Mutating a nanobody against adenosylcobinamide kinase/guanylyltransferase

The starting design is a 119-residue nanobody (VHH) that uses all three CDR loops to contact its target, the bifunctional adenosylcobinamide kinase/adenosylcobinamide-phosphate guanylyltransferase from Bacillota. Every structure and every effect on binding described here comes from computation, not experiment.

Target: MHLIIGGKGQGKLRYALSLGFTQEDVARSLPTNKPILYGLQTLTREDPALTAADIPDCIVICDELGCGVVPMGYEDRAWRERTGRLLCDLAAKAARVDRVFCGIPMRLK

Starting nanobody: QVQLQESGGGLVQAGGSLRLSCAASGIIASFSFMAWYRQTPGKQRERIAIIGRDGGANYVDSVKGRFTISRDDAKNTMYLQMNSLIPEDTAVYYCNLLLITPRRPTEFWGRGTQVTVSS

The two are predicted to dock like this:
Amino acid sequence: MHLIIGGKGQGKLRYALSLGFTQEDVARSLPTNKPILYGLQTLTREDPALTAADIPDCIVICDELGCGVVPMGYEDRAWRERTGRLLCDLAAKAARVDRVFCGIPMRLK
Amino acid sequence: QVQLQESGGGLVQAGGSLRLSCAASGIIASFSFMAWYRQTPGKQRERIAIIGRDGGANYVDSVKGRFTISRDDAKNTMYLQMNSLIPEDTAVYYCNLLLITPRRPTEFWGRGTQVTVSS
């Protein structure tokens, strides 16, 4: 698995596509055989029971949700925590983890 | 350094079948994509099939149902089974490997093999 994380609008998808992929390679829902799964944070919102075992061995793109100081309601905090825990589980299994900031990929693993 | 070598190309009559092989030499990292591309004169190289490590395969519509991509990681080899061939399938076929786990993600290409489908 190649995990790509970063804030909304940081250029994560553009980075993934630059590796030799097109928009036709991008899935936004499960199940999929496509090489790129985009928007994991949306899937964790829609399915609170989503686990690392449900995620294909592909390029996985997820927003980081936990960096704001803006007050969040209980449901948004629970969603942020679920997504963060899932990202930790995926990062432990991933062969590569990159964080994208201002369009610049930084290798974490 | 990884080197890719295609084999199994040649001349075949329409309706026939070919099996292309791509042997990789060197170490393939734990996470990679393998793909088949083809190119006709005057056109850009087109990816026709891609496969991940988990065996998840995707095809362009023009080959879906006729071509099957597979990989054998124990042998460092990828295959393309080409059935129900038509003259429009005539092209140079290229093996491609994308390694994600190197410090810099790295792409490797084979030299290509000619496939010619006669009517």

Residues are numbered sequentially along each chain, not by an antibody scheme, and mutations are always in the nanobody. From CDR1, F31 and F33 cover neighboring, largely nonpolar patches of the target. CDR2 lies along the target's loops around N33 and D57, while CDR3 runs past its L19, F21, R96 and R107, forming several backbone hydrogen bonds. Framework residue R47 makes a salt bridge with target D25. This design is the first running best, and each mutant is built on and compared with the running best of the moment.

The first mutant is L98F, in CDR3, where the leucine rests against target F21. Computed binding goes down sharply. The phenylalanine reaches target L19 as well as F21, but the nanobody's N58, I100 and T101 each lose a contact. The larger ring probably nudges its neighbors out of place.

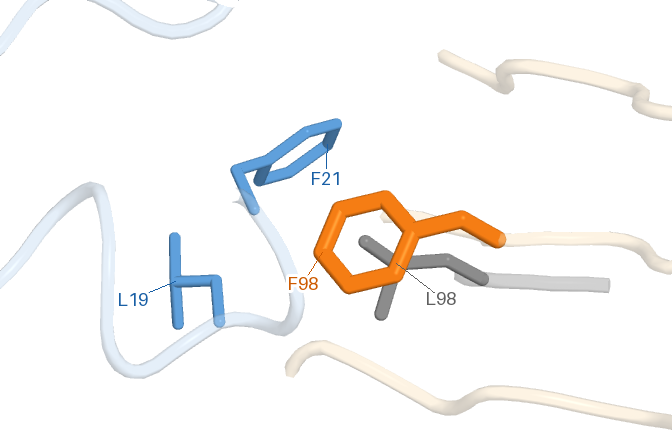
L98F near target L19 and F21, with the old side chain in gray, the new one in orange and target residues in blue. Throughout, dashed lines are the polar contacts of just the one model drawn; some don't hold up in repeat predictions, and the text doesn't count them.

P105K replaces a CDR3 proline that lies against target L19 and R96. Computed binding goes down. The lysine keeps L19 but loses R96, plausibly because a positive charge is unwelcome beside an arginine.

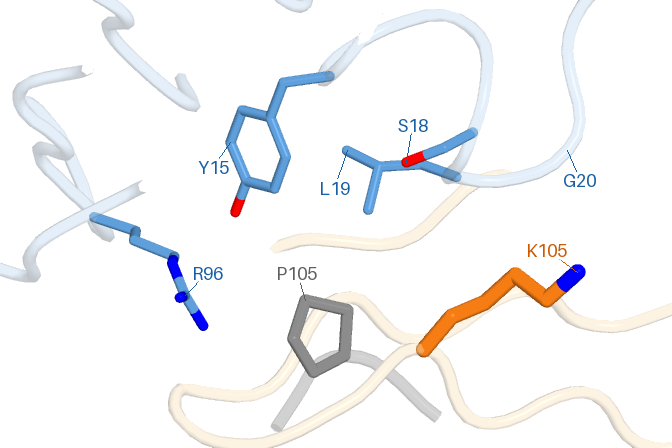
P105K with target Y15, L19 and R96.

F33V shrinks the CDR1 residue that covers target F21, P35 and I59. Computed binding goes down steeply, and the nanobody can no longer be placed with confidence. Valine is hydrophobic too, but likely too short to span this patch.

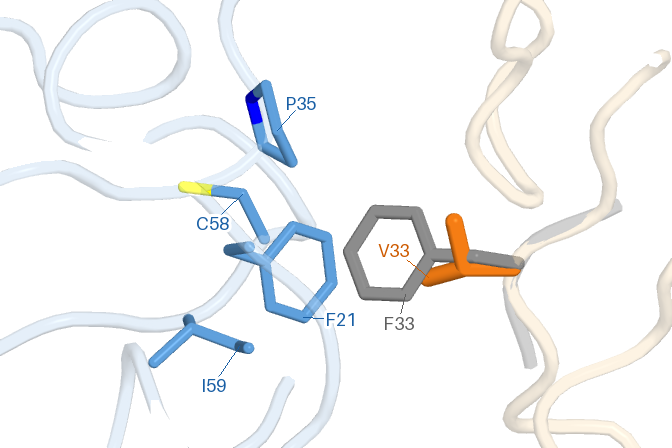
F33V laid onto the earlier pose, with target F21, P35 and I59.

The next mutant pairs F31L with P102Q. F31 touches target M1, H2, D57 and C58, and the backbone of P102, in CDR3, hydrogen-bonds to target R96 and R107. Computed binding goes down a long way, leaving no reliable model of the complex. Lost ring packing or a looser loop could be responsible, but the two mutations cannot be separated.

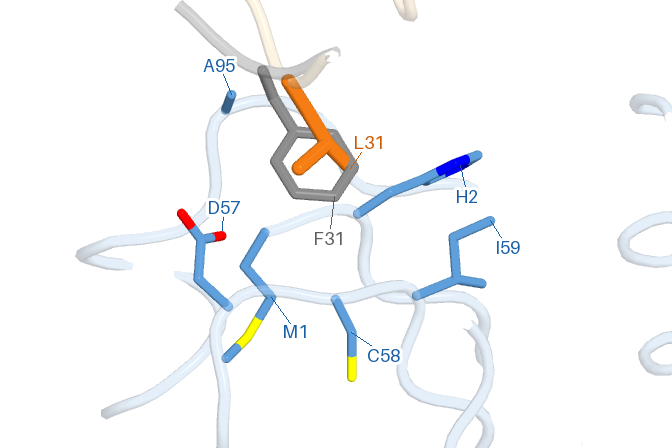
F31L with target M1, H2, D57 and C58.

D54G removes a CDR2 side chain that leans on target D57 and hydrogen-bonds to its backbone. Computed binding is about the same. The glycine only grazes D57, so the aspartate's bond seems to add little. The starting design remains the running best.

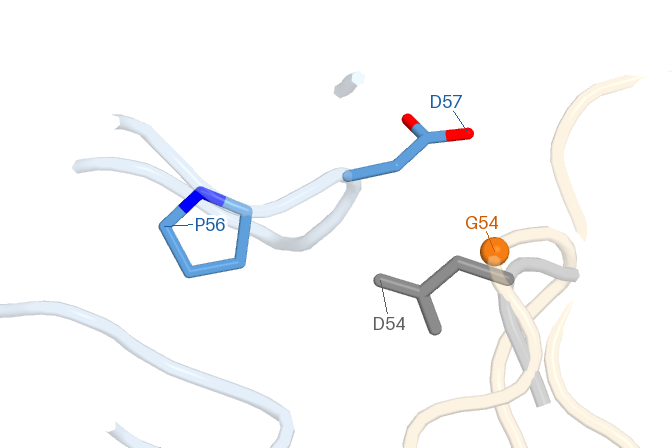
D54G with target P56 and D57.

In CDR3, T101 touches target A95 and makes a backbone hydrogen bond to target R107. With T101Y, computed binding goes down. Both contacts give way to a backbone bond to target R96, from which the nanobody's P105 pulls away. The ring may be too bulky for this stretch of loop.

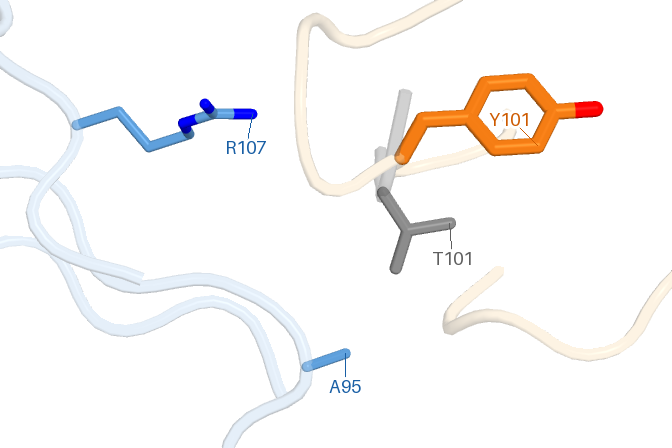
T101Y with target A95 and R107.

E107Q neutralizes a CDR3 glutamate that has no lasting contact with the target. Computed binding goes up, and the mutant becomes the running best. The glutamine hydrogen-bonds to the backbone of target L19, although the nanobody's I100 loses its backbone bond to target R96. An amide can donate a hydrogen bond to a carbonyl oxygen, which a charged carboxylate cannot, and this may explain the gain.

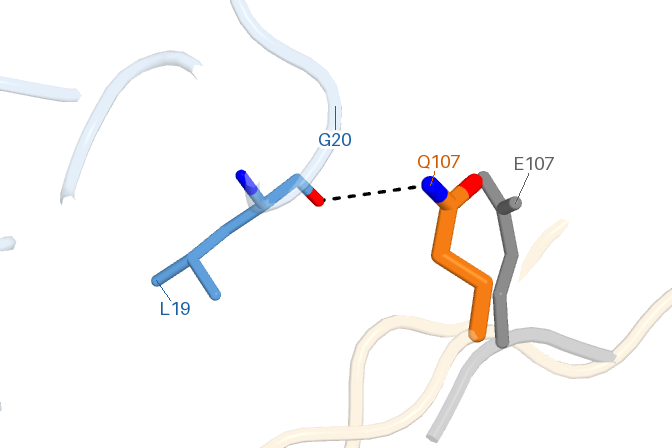
E107Q with target L19 and G20.

F33K and G56L come together, changing the ring over target F21, P35 and I59 and a CDR2 glycine that brushes target N33. Computed binding goes down heavily, with no dependable placement of the nanobody. Putting a charge on that nonpolar patch is a likely cause, though G56L may contribute.

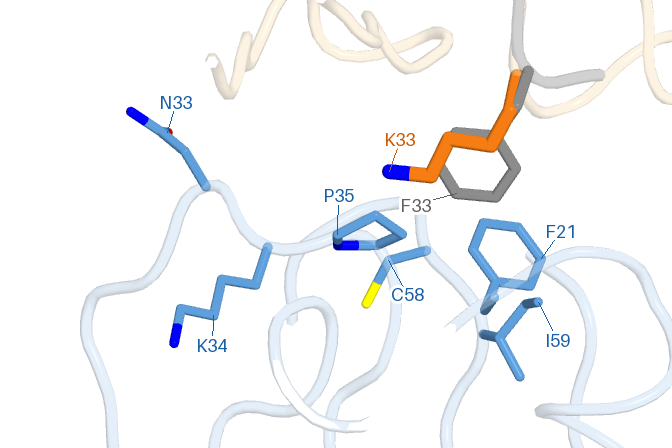
F33K laid onto the earlier pose, with target F21, P35 and I59.

F33Q puts an uncharged polar side chain over the same three target residues. Computed binding again goes down sharply, and the pose is uncertain. Valine, lysine and glutamine all lack the broad nonpolar face of phenylalanine, which appears to anchor the interface.

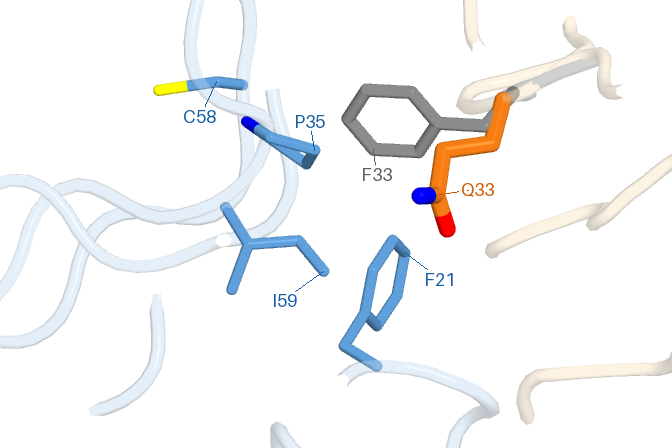
F33Q laid onto the earlier pose, with target F21, P35 and I59.

A57S adds a hydroxyl to a CDR2 alanine that hardly reaches target N33. Computed binding holds steady. The serine is just as peripheral, and the mutation is not kept.

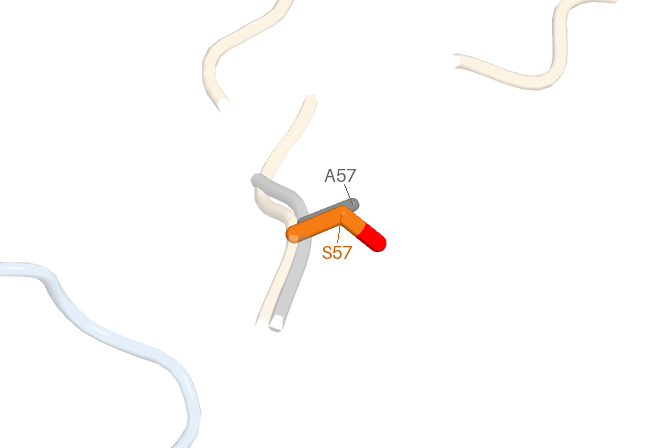
A57S, with no target residue close enough to be drawn.

Another mutant combines N58T and T101G. N58, in CDR2, sits against target N33 and K34 and hydrogen-bonds to the N33 backbone, while the T101 backbone now bonds to target R96 and R107. Computed binding goes up, and both mutations join E107Q in the running best. T58 keeps the packing without the hydrogen bond, G101 keeps only the bond to R96, and the nanobody's I100 newly reaches target I59. Glycine may let CDR3 settle closer, but neither mutation can be credited alone.

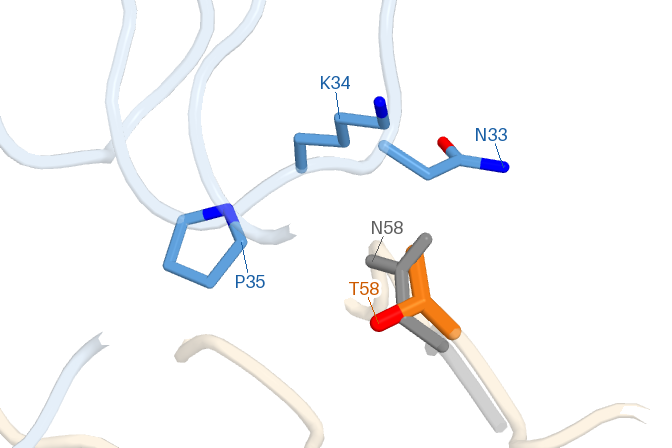
N58T with target N33, K34 and P35.

G52R places a long side chain on a CDR2 position with no consistent target contact. Computed binding goes up, so R52 is carried forward. The arginine hydrogen-bonds to the backbone of target T32 and K34 and lies against target N33, P56 and C58. It probably fills vacant space between two target loops while offering donors to their carbonyls.

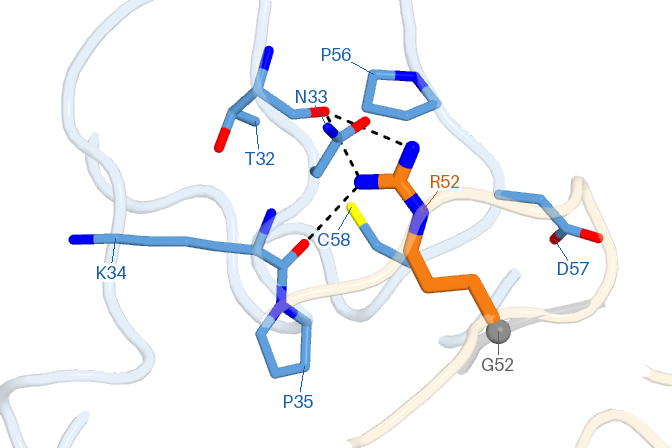
G52R with target T32, N33, K34, P56 and C58.

R53S and P105I are made together. R53, in CDR2, only skims target D57, and P105 rests on target L19 and R96. Computed binding barely moves, and neither is kept. Both new residues make much the same contacts as the old ones, though the nanobody's R103 loses its backbone bond to target R96.

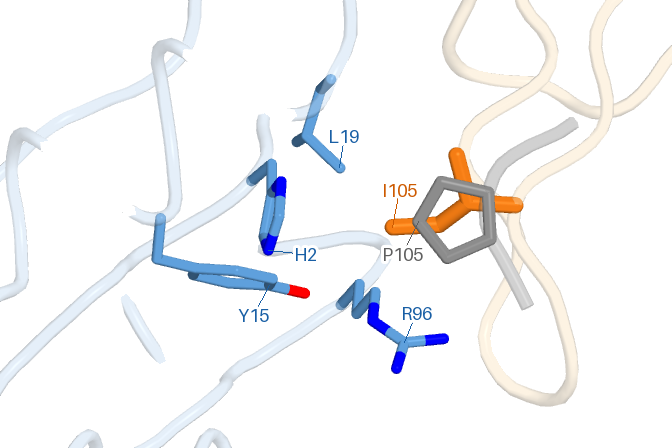
P105I with target L19 and R96.

F31M swaps the ring touching target M1, H2, D57 and C58 for a flexible nonpolar chain. Computed binding is essentially unchanged, and F31 stays. Methionine retains all of these contacts except D57, which suggests that a ring is not essential here.

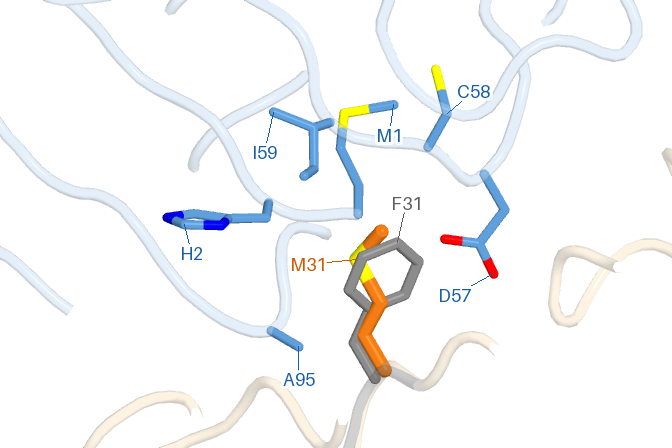
F31M with target M1, H2, D57 and C58.

I50P alters the start of CDR2, where the isoleucine now touches target P35. Computed binding goes down. The proline still touches P35, so the contacts do not explain the drop. Proline lacks a backbone NH and may strain the nanobody's own strand.

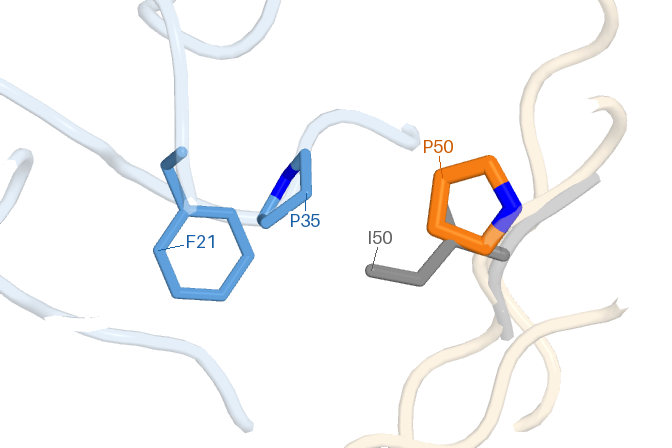
I50P with target F21 and P35.

P102D puts an acid in place of the proline whose backbone bonds to target R107. Computed binding stays level, and the proline is retained. Despite their opposite charges, the aspartate scarcely meets R107, and the nanobody's G101 loses its bond to target R96.

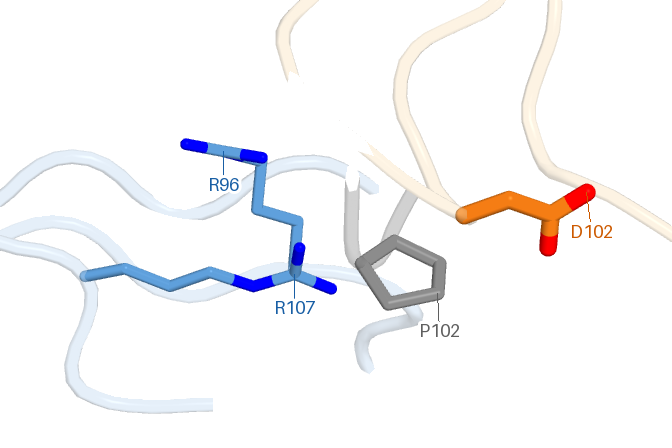
P102D with target R96 and R107.

I50V trims one carbon from the isoleucine beside target P35. Computed binding shows no clear change, so I50 remains. The valine hardly reaches P35, suggesting that this contact matters little.

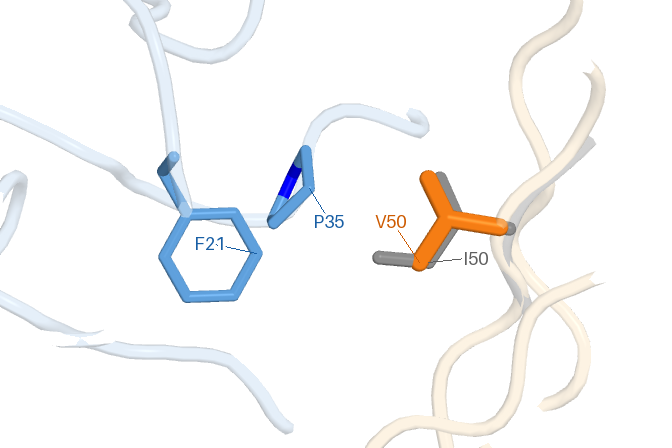
I50V with target F21 and P35.

P105I on its own replaces the proline against target L19 and R96. Computed binding is about the same, and the running best stands. Isoleucine keeps both contacts, while the nanobody's R103 again loses its backbone bond. Set beside P105K, this suggests that nonpolar character matters more here than the proline ring.

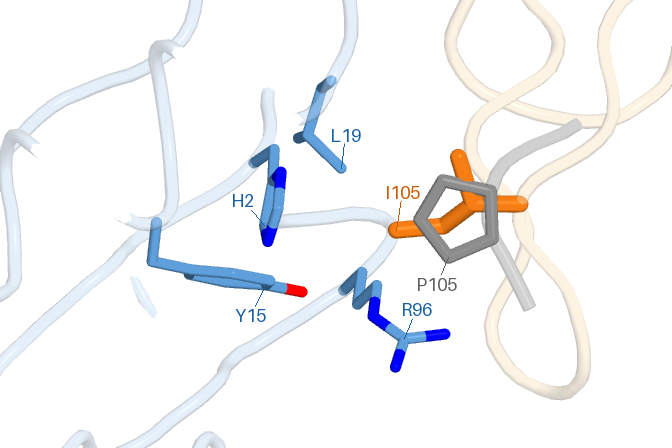
P105I with target Y15, L19 and R96.

The best design overall carries G52R, N58T, T101G and E107Q. Its computed binding is far above that of the starting design, and its interface is predicted with confidence.

Final nanobody: QVQLQESGGGLVQAGGSLRLSCAASGIIASFSFMAWYRQTPGKQRERIAIIRRDGGATYVDSVKGRFTISRDDAKNTMYLQMNSLIPEDTAVYYCNLLLIGPRRPTQFWGRGTQVTVSS

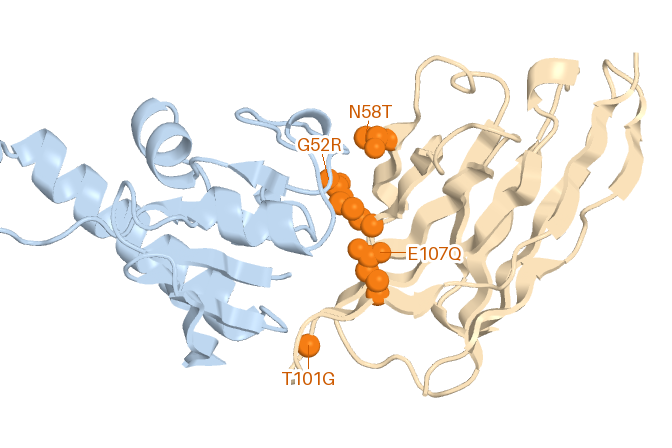
The final complex, with the target in pale blue, the nanobody in pale orange and the side chains that differ from the start as orange spheres.

For this target, the predictions favor a nonpolar core: the binder's F33 over target F21, P35 and I59, leucine at 98 beside target F21, phenylalanine or methionine at 31, and proline or isoleucine at 105. Around that core they favor hydrogen-bond donors that reach the target's backbone, namely R52 toward T32 and K34, and Q107 toward L19. The binder's T58 and G101 are favored as a pair, with the CDR3 backbone following target R96 and R107. The salt bridge from the binder's R47 to target D25 is present in both the starting and final designs but is untested, while binder positions 53, 54 and 57 appear tolerant. The predictions argue against a small or polar residue at 33, an aromatic ring at 98 or 101, lysine at 105, proline at 50, and the combination of F31L with P102Q.